Target, an NTF2 domain-containing protein from Gouania willdenowi: MMEKPSAQVAGRAFVRHYYTVLYKEPENLHSFYGKDSLYIHGGLVSNGRSEIQKRVTELSLRDCNTRIRHMDAHFTLSEGIVVQVMGEQSNNMQPMRRFMQTFFLAPEGTAANKFYIHNNMFTYQDEICFSHNFT

Starting design, a 94-residue minibinder: NIMTKEEAEKILDEYYAERKSGENEEEIKKKLNKILKKEFKEIKKEAEDSLSDEDKELLAYAYSQLESGDPSLGELLEIFEILVELVEEYEEKQ

The two are predicted to dock like this:
Amino acid sequence: MMEKPSAQVAGRAFVRHYYTVLYKEPENLHSFYGKDSLYIHGGLVSNGRSEIQKRVTELSLRDCNTRIRHMDAHFTLSEGIVVQVMGEQSNNMQPMRRFMQTFFLAPEGTAANKFYIHNNMFTYQDEICFSHNFT
Amino acid sequence: NIMTKEEAEKILDEYYAERKSGENEEEIKKKLNKILKKEFKEIKKEAEDSLSDEDKELLAYAYSQLESGDPSLGELLEIFEILVELVEEYEEKQ
Repeated sequence: MMEKPSAQVAGRAFVRHYYTVLYKEPENLHSFYGKDSLYIHGGLVSNGRSEIQKRVTELSLRDCNTRIRHMDAHFTLSEGIVVQVMGEQSNNMQPMRRFMQTFFLAPEGTAANKFYIHNNMFTYQDEICFSHNFT
Repeated sequence: NIMTKEEAEKILDEYYAERKSGENEEEIKKKLNKILKKEFKEIKKEAEDSLSDEDKELLAYAYSQLESGDPSLGELLEIFEILVELVEEYEEKQ
């Protein structure tokens, strides 16, 4: 009988696998997503596995090393998990850049402990424009 | 002996490379299963008292996944990735 993990443990295991696949097999990253999933990278939206596969190729993701500095995960509606990751990531031997990525994980079928990314959002922190309207 | 993080990462790299060939999947699964059972038992024996409560839960989760039915090669690699993380945490505490 499978033991049901906490959201933190399940999220931690999922995210570790996600970044390992990103490093070793970026061409298969789209397999984490469903047909109606959104992949949002720097504000650019890709919908569904085919568009996501194309976007990963367009981003030229190669040898992405990810250092997770912080991760929180919590159960949410419909037995989903929200995971927030903050850390540093390099692409194609470039210097590490600070990033945030939020994953909205949904159950895959009826199996406990099997999830897919319903949506996620990735942003490099150095690409964020900050403006004050009331200073 | 608990394997080092460097040894674990090297083994993980090798199995991801073997997976891409598409051949010998059942042989690879058998090897991974054997290594995983041995190493998780070793961590439980030598390191459990130094693991955080979350790491203990992660170890229990990984073992339950390993014992579930007939894990796919991909699932066994996911479990191996948990091994890498636990070894890393253990080394950082030493």

The site is a helical stretch of the target running from Q8 to K24, flanked by loops and by F115 on a strand. It mixes small nonpolar residues (V9, A13) with charged ones (R12, R16, K24, E25), and the binder meets it with helices 1, 3 and 4. None of these binders has been made or tested, so every structure and binding effect is a prediction. Each mutant is compared with the parent, the best design so far. From here on, residues belong to the binder unless marked as the target's.

Does the L12M, E57V mutant outperform the starting design? L12, in helix 1, rests on target K24. E57, in helix 3, hydrogen-bonds to the side chain and backbone of target S6 and touches target V9.

Result: No, it is predicted to do far worse, and the model cannot place it reliably. Valine cannot make glutamate's hydrogen bonds, a plausible cost, though methionine may contribute too.

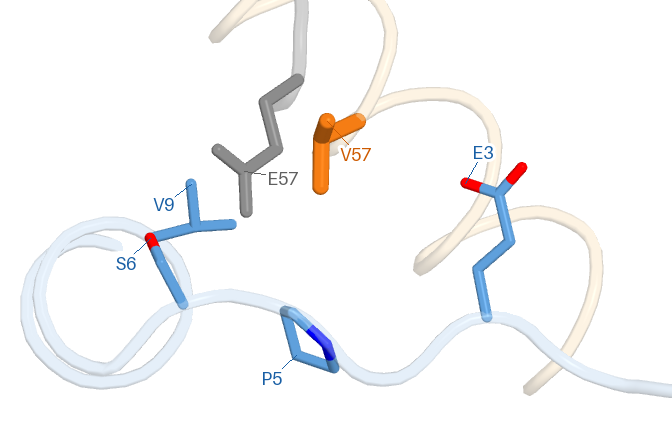
E57V beside target S6 and V9, with the old side chain gray, the new one orange and target residues blue. Each close-up shows one of several predicted models, with close polar atoms joined by dashes; the text counts only contacts that most of the models share.

Do R19I, E54L and E78D improve recognition of the target? R19 forms a salt bridge with target E25, and E54 forms one with target R12 while touching target Q8. E78, in helix 4, lies against target H17.

Result: No, predicted recognition is much worse, with no dependable binding mode. Replacing charged partners with hydrocarbon probably leaves the target's charges unsatisfied.

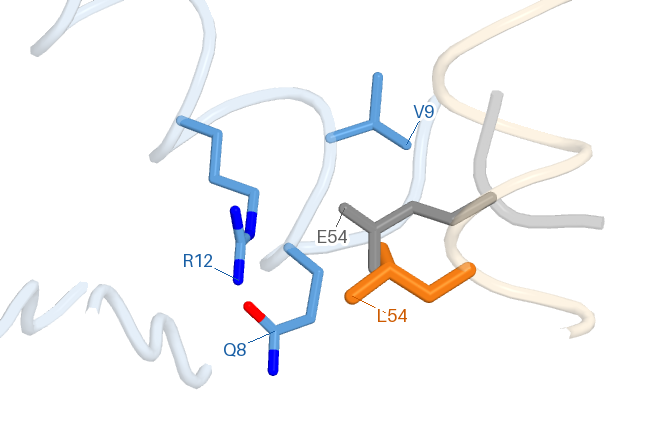
E54L with target Q8, V9 and R12.

Is the binder predicted to bind better with Y16F, S68Q and E85D? Y16 lies across target T20, K24 and E25, and loop residue S68 grazes target M2. E85 pairs with target R12 and leans on target R16.

Result: Yes, predicted binding is better, and this mutant becomes the parent. F16 and D85 keep their predecessors' contacts, while the longer Q68 settles against target M2. L58 also reaches target R12, although E81 loses target H17. Closer packing may help, but no single mutation can take the credit.

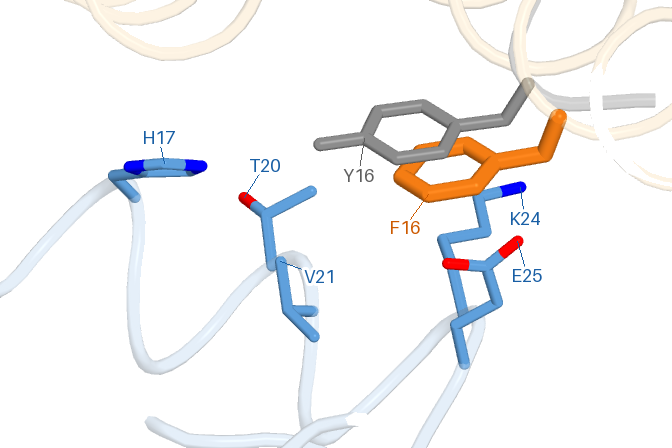
Y16F with target T20, K24 and E25.

True or false: E75K, V84I and E89K would impair recognition? All sit in helix 4, where E75 pairs with target K114, V84 touches target R16 and E89 pairs with target R12.

Result: True, predicted recognition is badly impaired. K75 trades its salt bridge for a backbone hydrogen bond to target N113, I84 hardly reaches target R16, and K89 puts positive charge beside target R12. Reversing charges opposite basic residues is the likely problem.

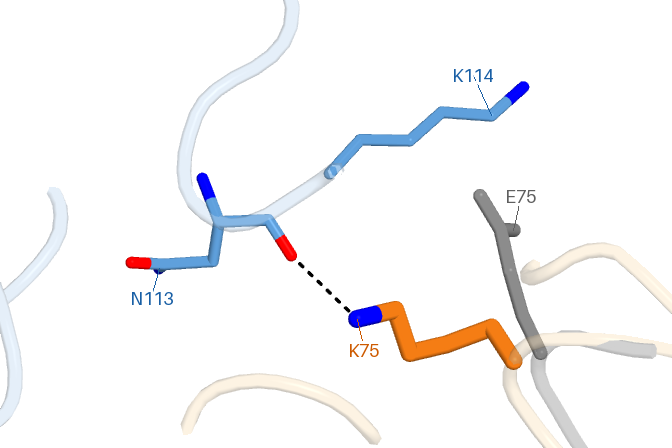
E75K with target N113 and K114.

Do F16Y and E78F improve complementarity? F16 covers target T20, K24 and E25, while E78 lies against target A13 and H17.

Result: Yes, predicted binding improves, and this becomes the parent, retaining Q68 and D85. Both new side chains keep the same neighbors, and S64 now touches target M2. Phenylalanine plausibly suits an alanine methyl and a histidine ring better than glutamate does, though the restored tyrosine may also contribute.

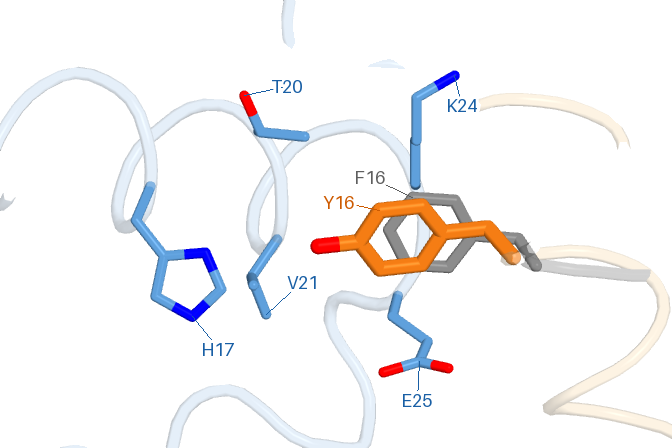
F16Y with target T20, K24 and E25.

Is the R19K, N24D, Q65Y mutant expected to be a worse binder than the parent? R19 rests on and pairs with target E25. Loop residue N24 has no lasting target contact, and Q65, in helix 3, hydrogen-bonds to the backbone of target N113.

Result: No, it is predicted to be equivalent, so the parent stays. K19 keeps the salt bridge, D24 stays clear, and Y65 keeps the hydrogen bond while reaching target K114. L12 loses target K24, so gains and losses may cancel.

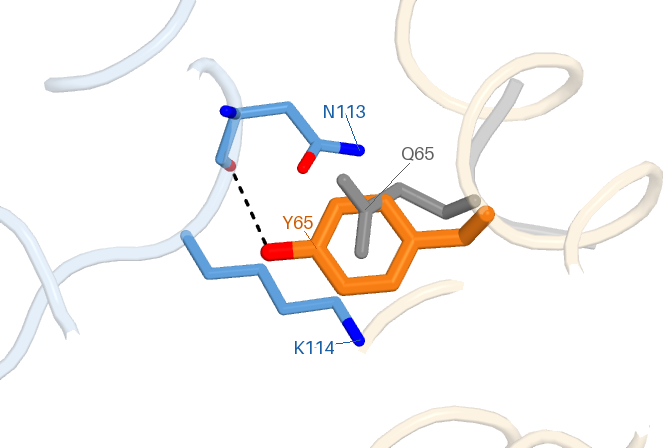
Q65Y with target N113 and K114.

Is it fair to say that D49K with F78Q outperforms the parent? D49, in helix 2, makes no regular target contact, while F78 covers target A13 and H17.

Result: No, it is predicted to underperform. K49 remains away from the target. Q78 touches target H17 and hydrogen-bonds to the backbone of target A13, but Y61 and Q65 lose their bonds to target N113, and D85 its bridge to target R12. A polar contact seems a poor substitute for the ring.

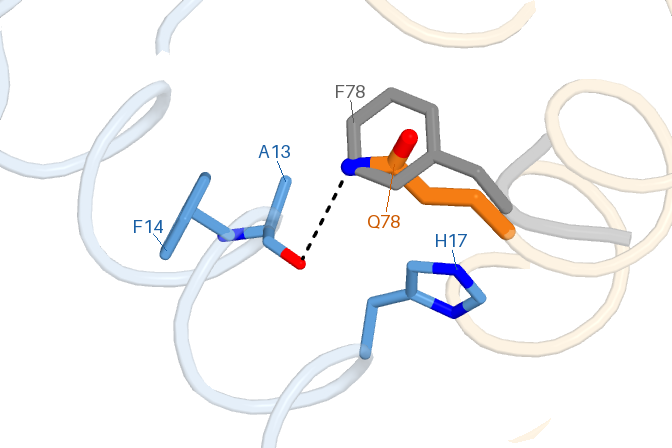
F78Q with target A13, F14 and H17.

Do Y15F and E23K confer improved recognition? Neither Y15, in helix 1, nor loop residue E23 consistently touches the target.

Result: No, predicted recognition is essentially unaffected. Both replacements stay off the interface, which probably explains the tolerance, even though E57 and Q65 lose hydrogen bonds to the target's backbone.

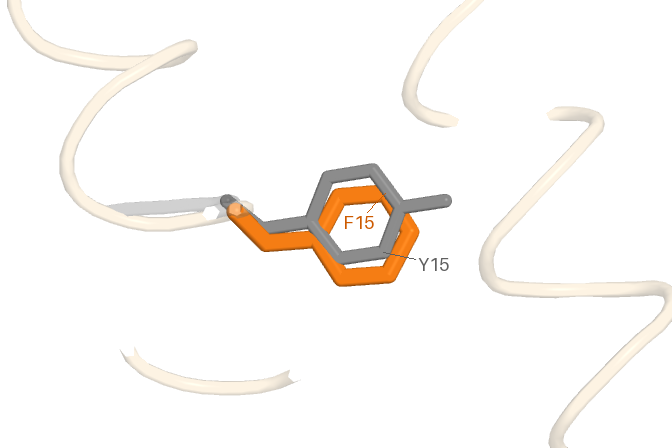
Y15F, with no target residue close enough to draw.

Does the binder do better with Y16N and R19Y? Y16 spans target T20, K24 and E25, and R19 supplies the positive partner for target E25.

Result: No, predicted binding is far worse, and no convincing complex emerges. Asparagine offers much less surface than a ring, and tyrosine lacks arginine's charge, so helix 1 may lose its hold.

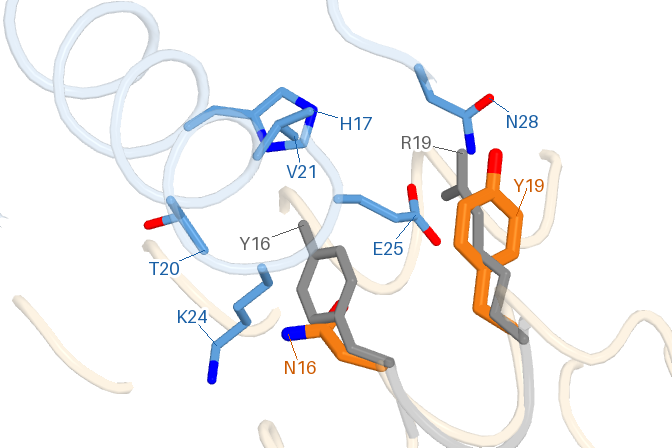
Y16N and R19Y laid onto the parent's pose, near target T20, K24 and E25.

Would D55W, E57I and E81H impair recognition? D55, in helix 3, pairs with target R12, and E57 hydrogen-bonds to target S6. E81 lies against target R16, H17 and T20, hydrogen-bonding to the histidine.

Result: Yes, predicted recognition suffers severely, and the binder's placement is uncertain. Losing these acids plausibly strips away polar anchors, though their separate roles cannot be untangled.

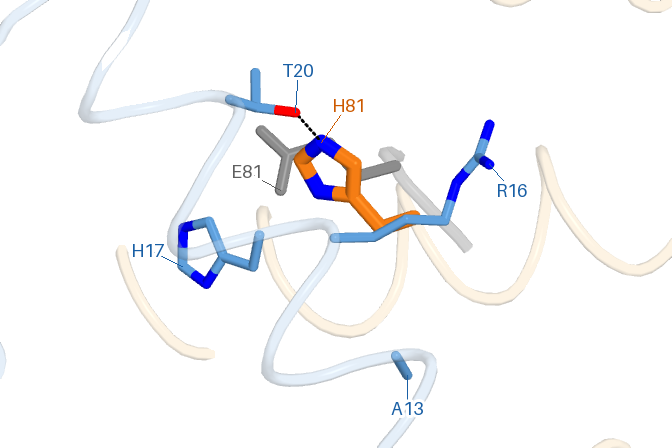
E81H with target R16, H17 and T20.

Do R19K and Q65Y, without N24D, improve complementarity? In the parent, R19 pairs with target E25 and Q65 bonds to the backbone of target N113.

Result: No, predicted binding is unchanged. Both interactions survive, and Y65 lies against target N113 and K114, while L12 again loses target K24. The matching outcome suggests that N24D mattered little.

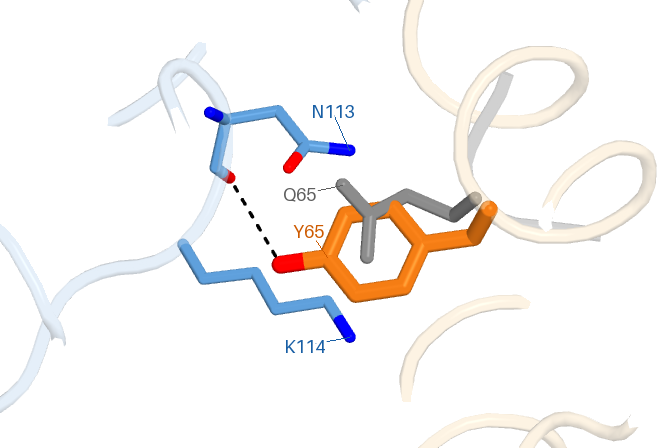
Q65Y beside target N113 and K114.

Is the R19A, Y61F mutant predicted to bind less well than the parent? R19 pairs with target E25. Y61, in helix 3, nestles among target P5, V9, A13 and N113 and hydrogen-bonds to that asparagine's backbone.

Result: Yes, it is predicted to be worse. A19 no longer holds the target, and F61 retains only target P5 and V9. K20 gains a salt bridge with target E27, apparently too little to offset the missing charge and hydroxyl.

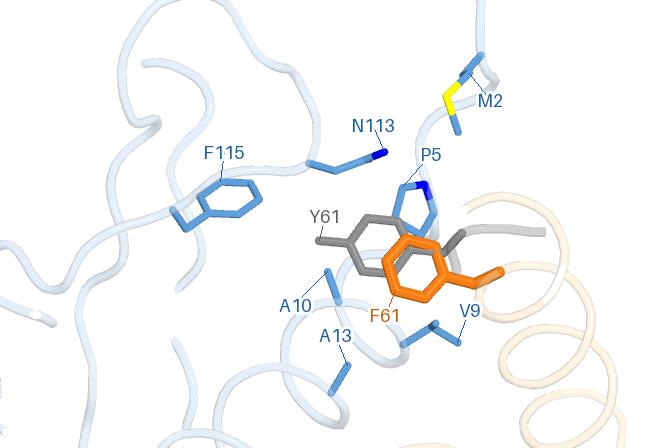
Y61F with target P5, V9, A13 and N113.

Does L58N with E88S outperform the parent? L58, in helix 3, sits against target V9 and R12, while E88, in helix 4, pairs with target R16.

Result: No, it is predicted to fall far short. N58 only brushes target R16, S88 makes no lasting contact, and D55 loses its bridge to target R12. A polar amide probably cannot replace leucine's hydrophobic fit, and serine cannot replace the charge.

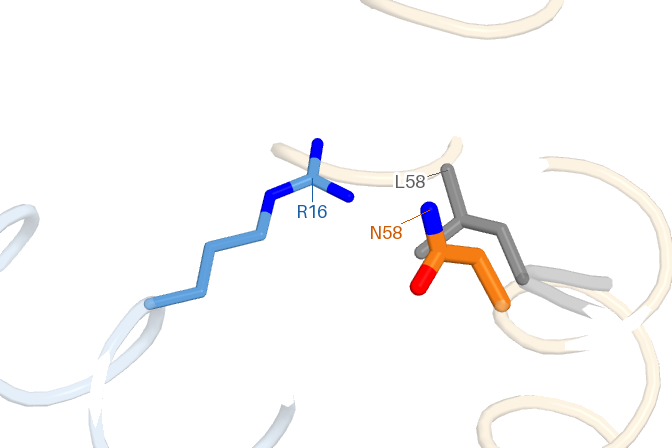
L58N near target R16, with the parent laid onto the mutant's pose.

Do Q65Y and E81L improve recognition? Q65 bonds to the backbone of target N113. E81 lies along target R16, H17 and T20 and hydrogen-bonds to the histidine.

Result: No, predicted recognition stays level. Y65 keeps its bond and adds target K114, while L81 covers the same neighbors without a hydrogen bond. Filling that space may matter more than carrying a charge.

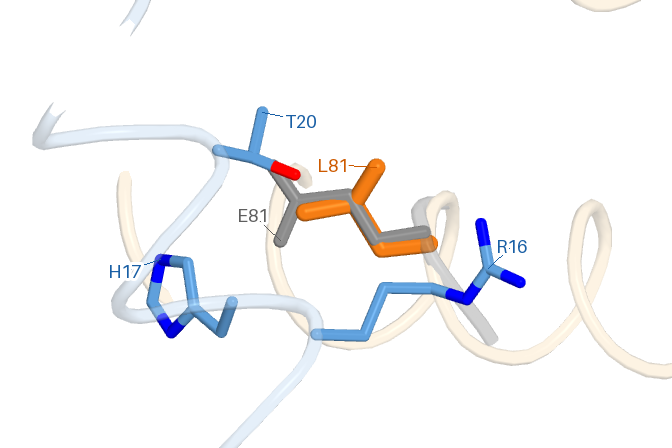
E81L with target R16, H17 and T20.

Is modelled binding better with R19K and S64Q? R19 pairs with target E25, and S64, in helix 3, touches target M2.

Result: No, it is predicted to be about the same. K19 preserves the salt bridge. Q64 keeps target M2 and adds hydrogen bonds to target N113 and the backbone of target E3, so the contacts do not explain the lack of gain.

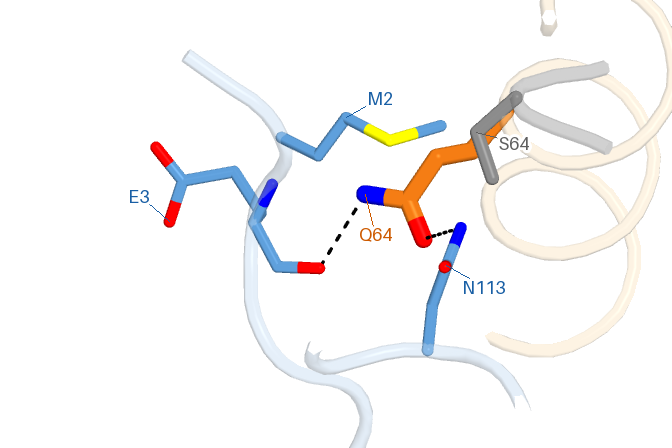
S64Q with target M2, E3 and N113.

True or false: S64N, Q65Y and E81L would impair recognition? S64 touches target M2, Q65 bonds to target N113, and E81 lies along target R16, H17 and T20.

Result: False, predicted recognition holds steady. N64 and L81 keep their neighbors, while Y65 rests on target K114 without the backbone bond. These positions seem tolerant as long as packing remains.

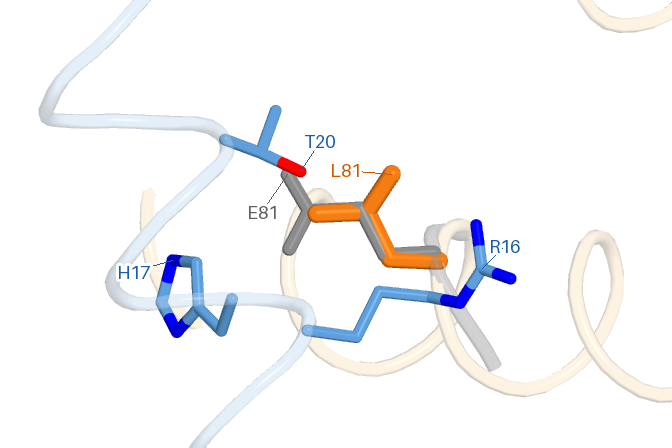
E81L beside target R16, H17 and T20.

Do Y16D, A60F and Y61L improve complementarity? Y16 covers target T20, K24 and E25, and Y61 covers target P5, V9, A13 and N113. A60 has no regular target contact.

Result: No, predicted binding worsens sharply, leaving no trustworthy pose. Removing both rings probably costs much of the packing, and aspartate would bring like charge toward target E25.

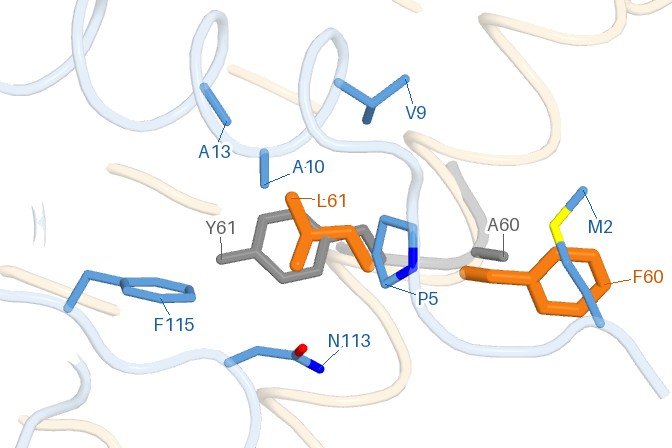
Y61L and A60F with target P5, V9, A13 and N113.

Is the L12Y, Y16H, E54K mutant worse than the parent? L12 and Y16 both rest on target K24, with Y16 extending to target T20 and E25. E54 pairs with target R12.

Result: Yes, it is predicted to be far worse, with no reliable placement. K54 would be expected to repel target R12, and the reshaped helix 1 surface may fit poorly too.

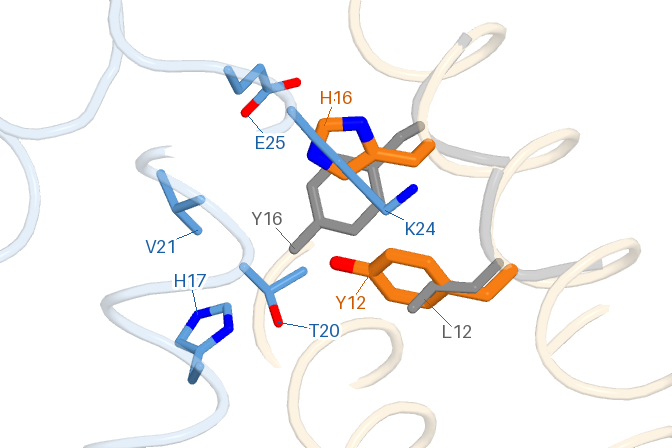
Y16H and L12Y laid onto the parent's pose, near target T20, K24 and E25.

Does the D55G, F78Y, E81A mutant outperform the parent? D55 pairs with target R12, F78 covers target A13 and H17, and E81 spans target R16, H17 and T20.

Result: No, it is predicted to underperform badly. Y78 keeps the ring's contacts, but G55 scarcely touches target R12 and A81 reaches only target R16. The shortened side chains are the likelier culprits, and glycine may also loosen helix 3.

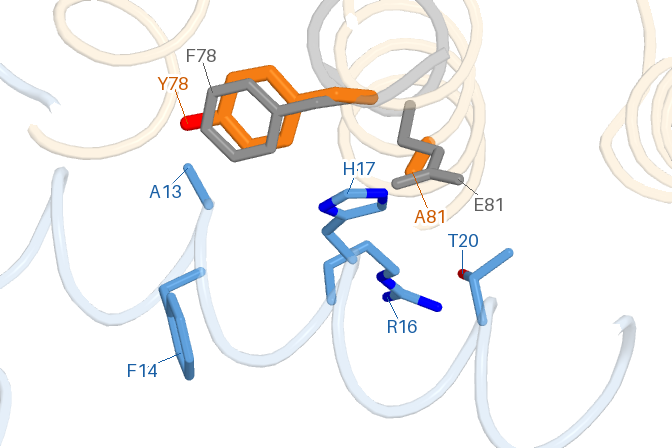
E81A and F78Y with target A13, R16, H17 and T20.

The best design is therefore the parent that came from F16Y and E78F. It differs from the start by S68Q, E78F and E85D, has a confidently modelled interface, and is predicted to bind far better.

Final design: NIMTKEEAEKILDEYYAERKSGENEEEIKKKLNKILKKEFKEIKKEAEDSLSDEDKELLAYAYSQLEQGDPSLGELLFIFEILVDLVEEYEEKQ

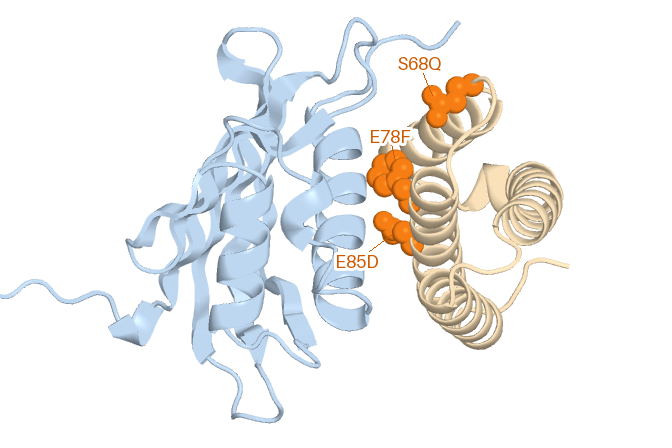
The final complex, with the target pale blue, the binder pale orange and side chains that differ from the start as orange spheres.

The predictions favor a packed center ringed by matching charges, with the caveat that mutations were always judged in groups. The center wants leucine at 58 against target V9, tyrosine at 61 reaching from target P5 to N113, and phenylalanine at 78 over target A13 and H17. Position 81 needs enough side chain to span target R16, H17 and T20, and either glutamate or leucine serves.

Around it, the models favor acids at 54, 55, 85, 88 and 89 facing target R12 and R16, glutamate at 75 for target K114, and glutamate at 57 to hydrogen-bond with target S6. Helix 1 does best with tyrosine or phenylalanine at 16, over target T20, K24 and E25, and arginine or lysine at 19 for target E25. The best design also has glutamine at 68, bonding to target K114, while extra contacts at 64 and 65 bring no predicted gain. Avoid positive charge opposite the target's basic residues, branched hydrocarbons at 57, and small or polar replacements for the rings and L58.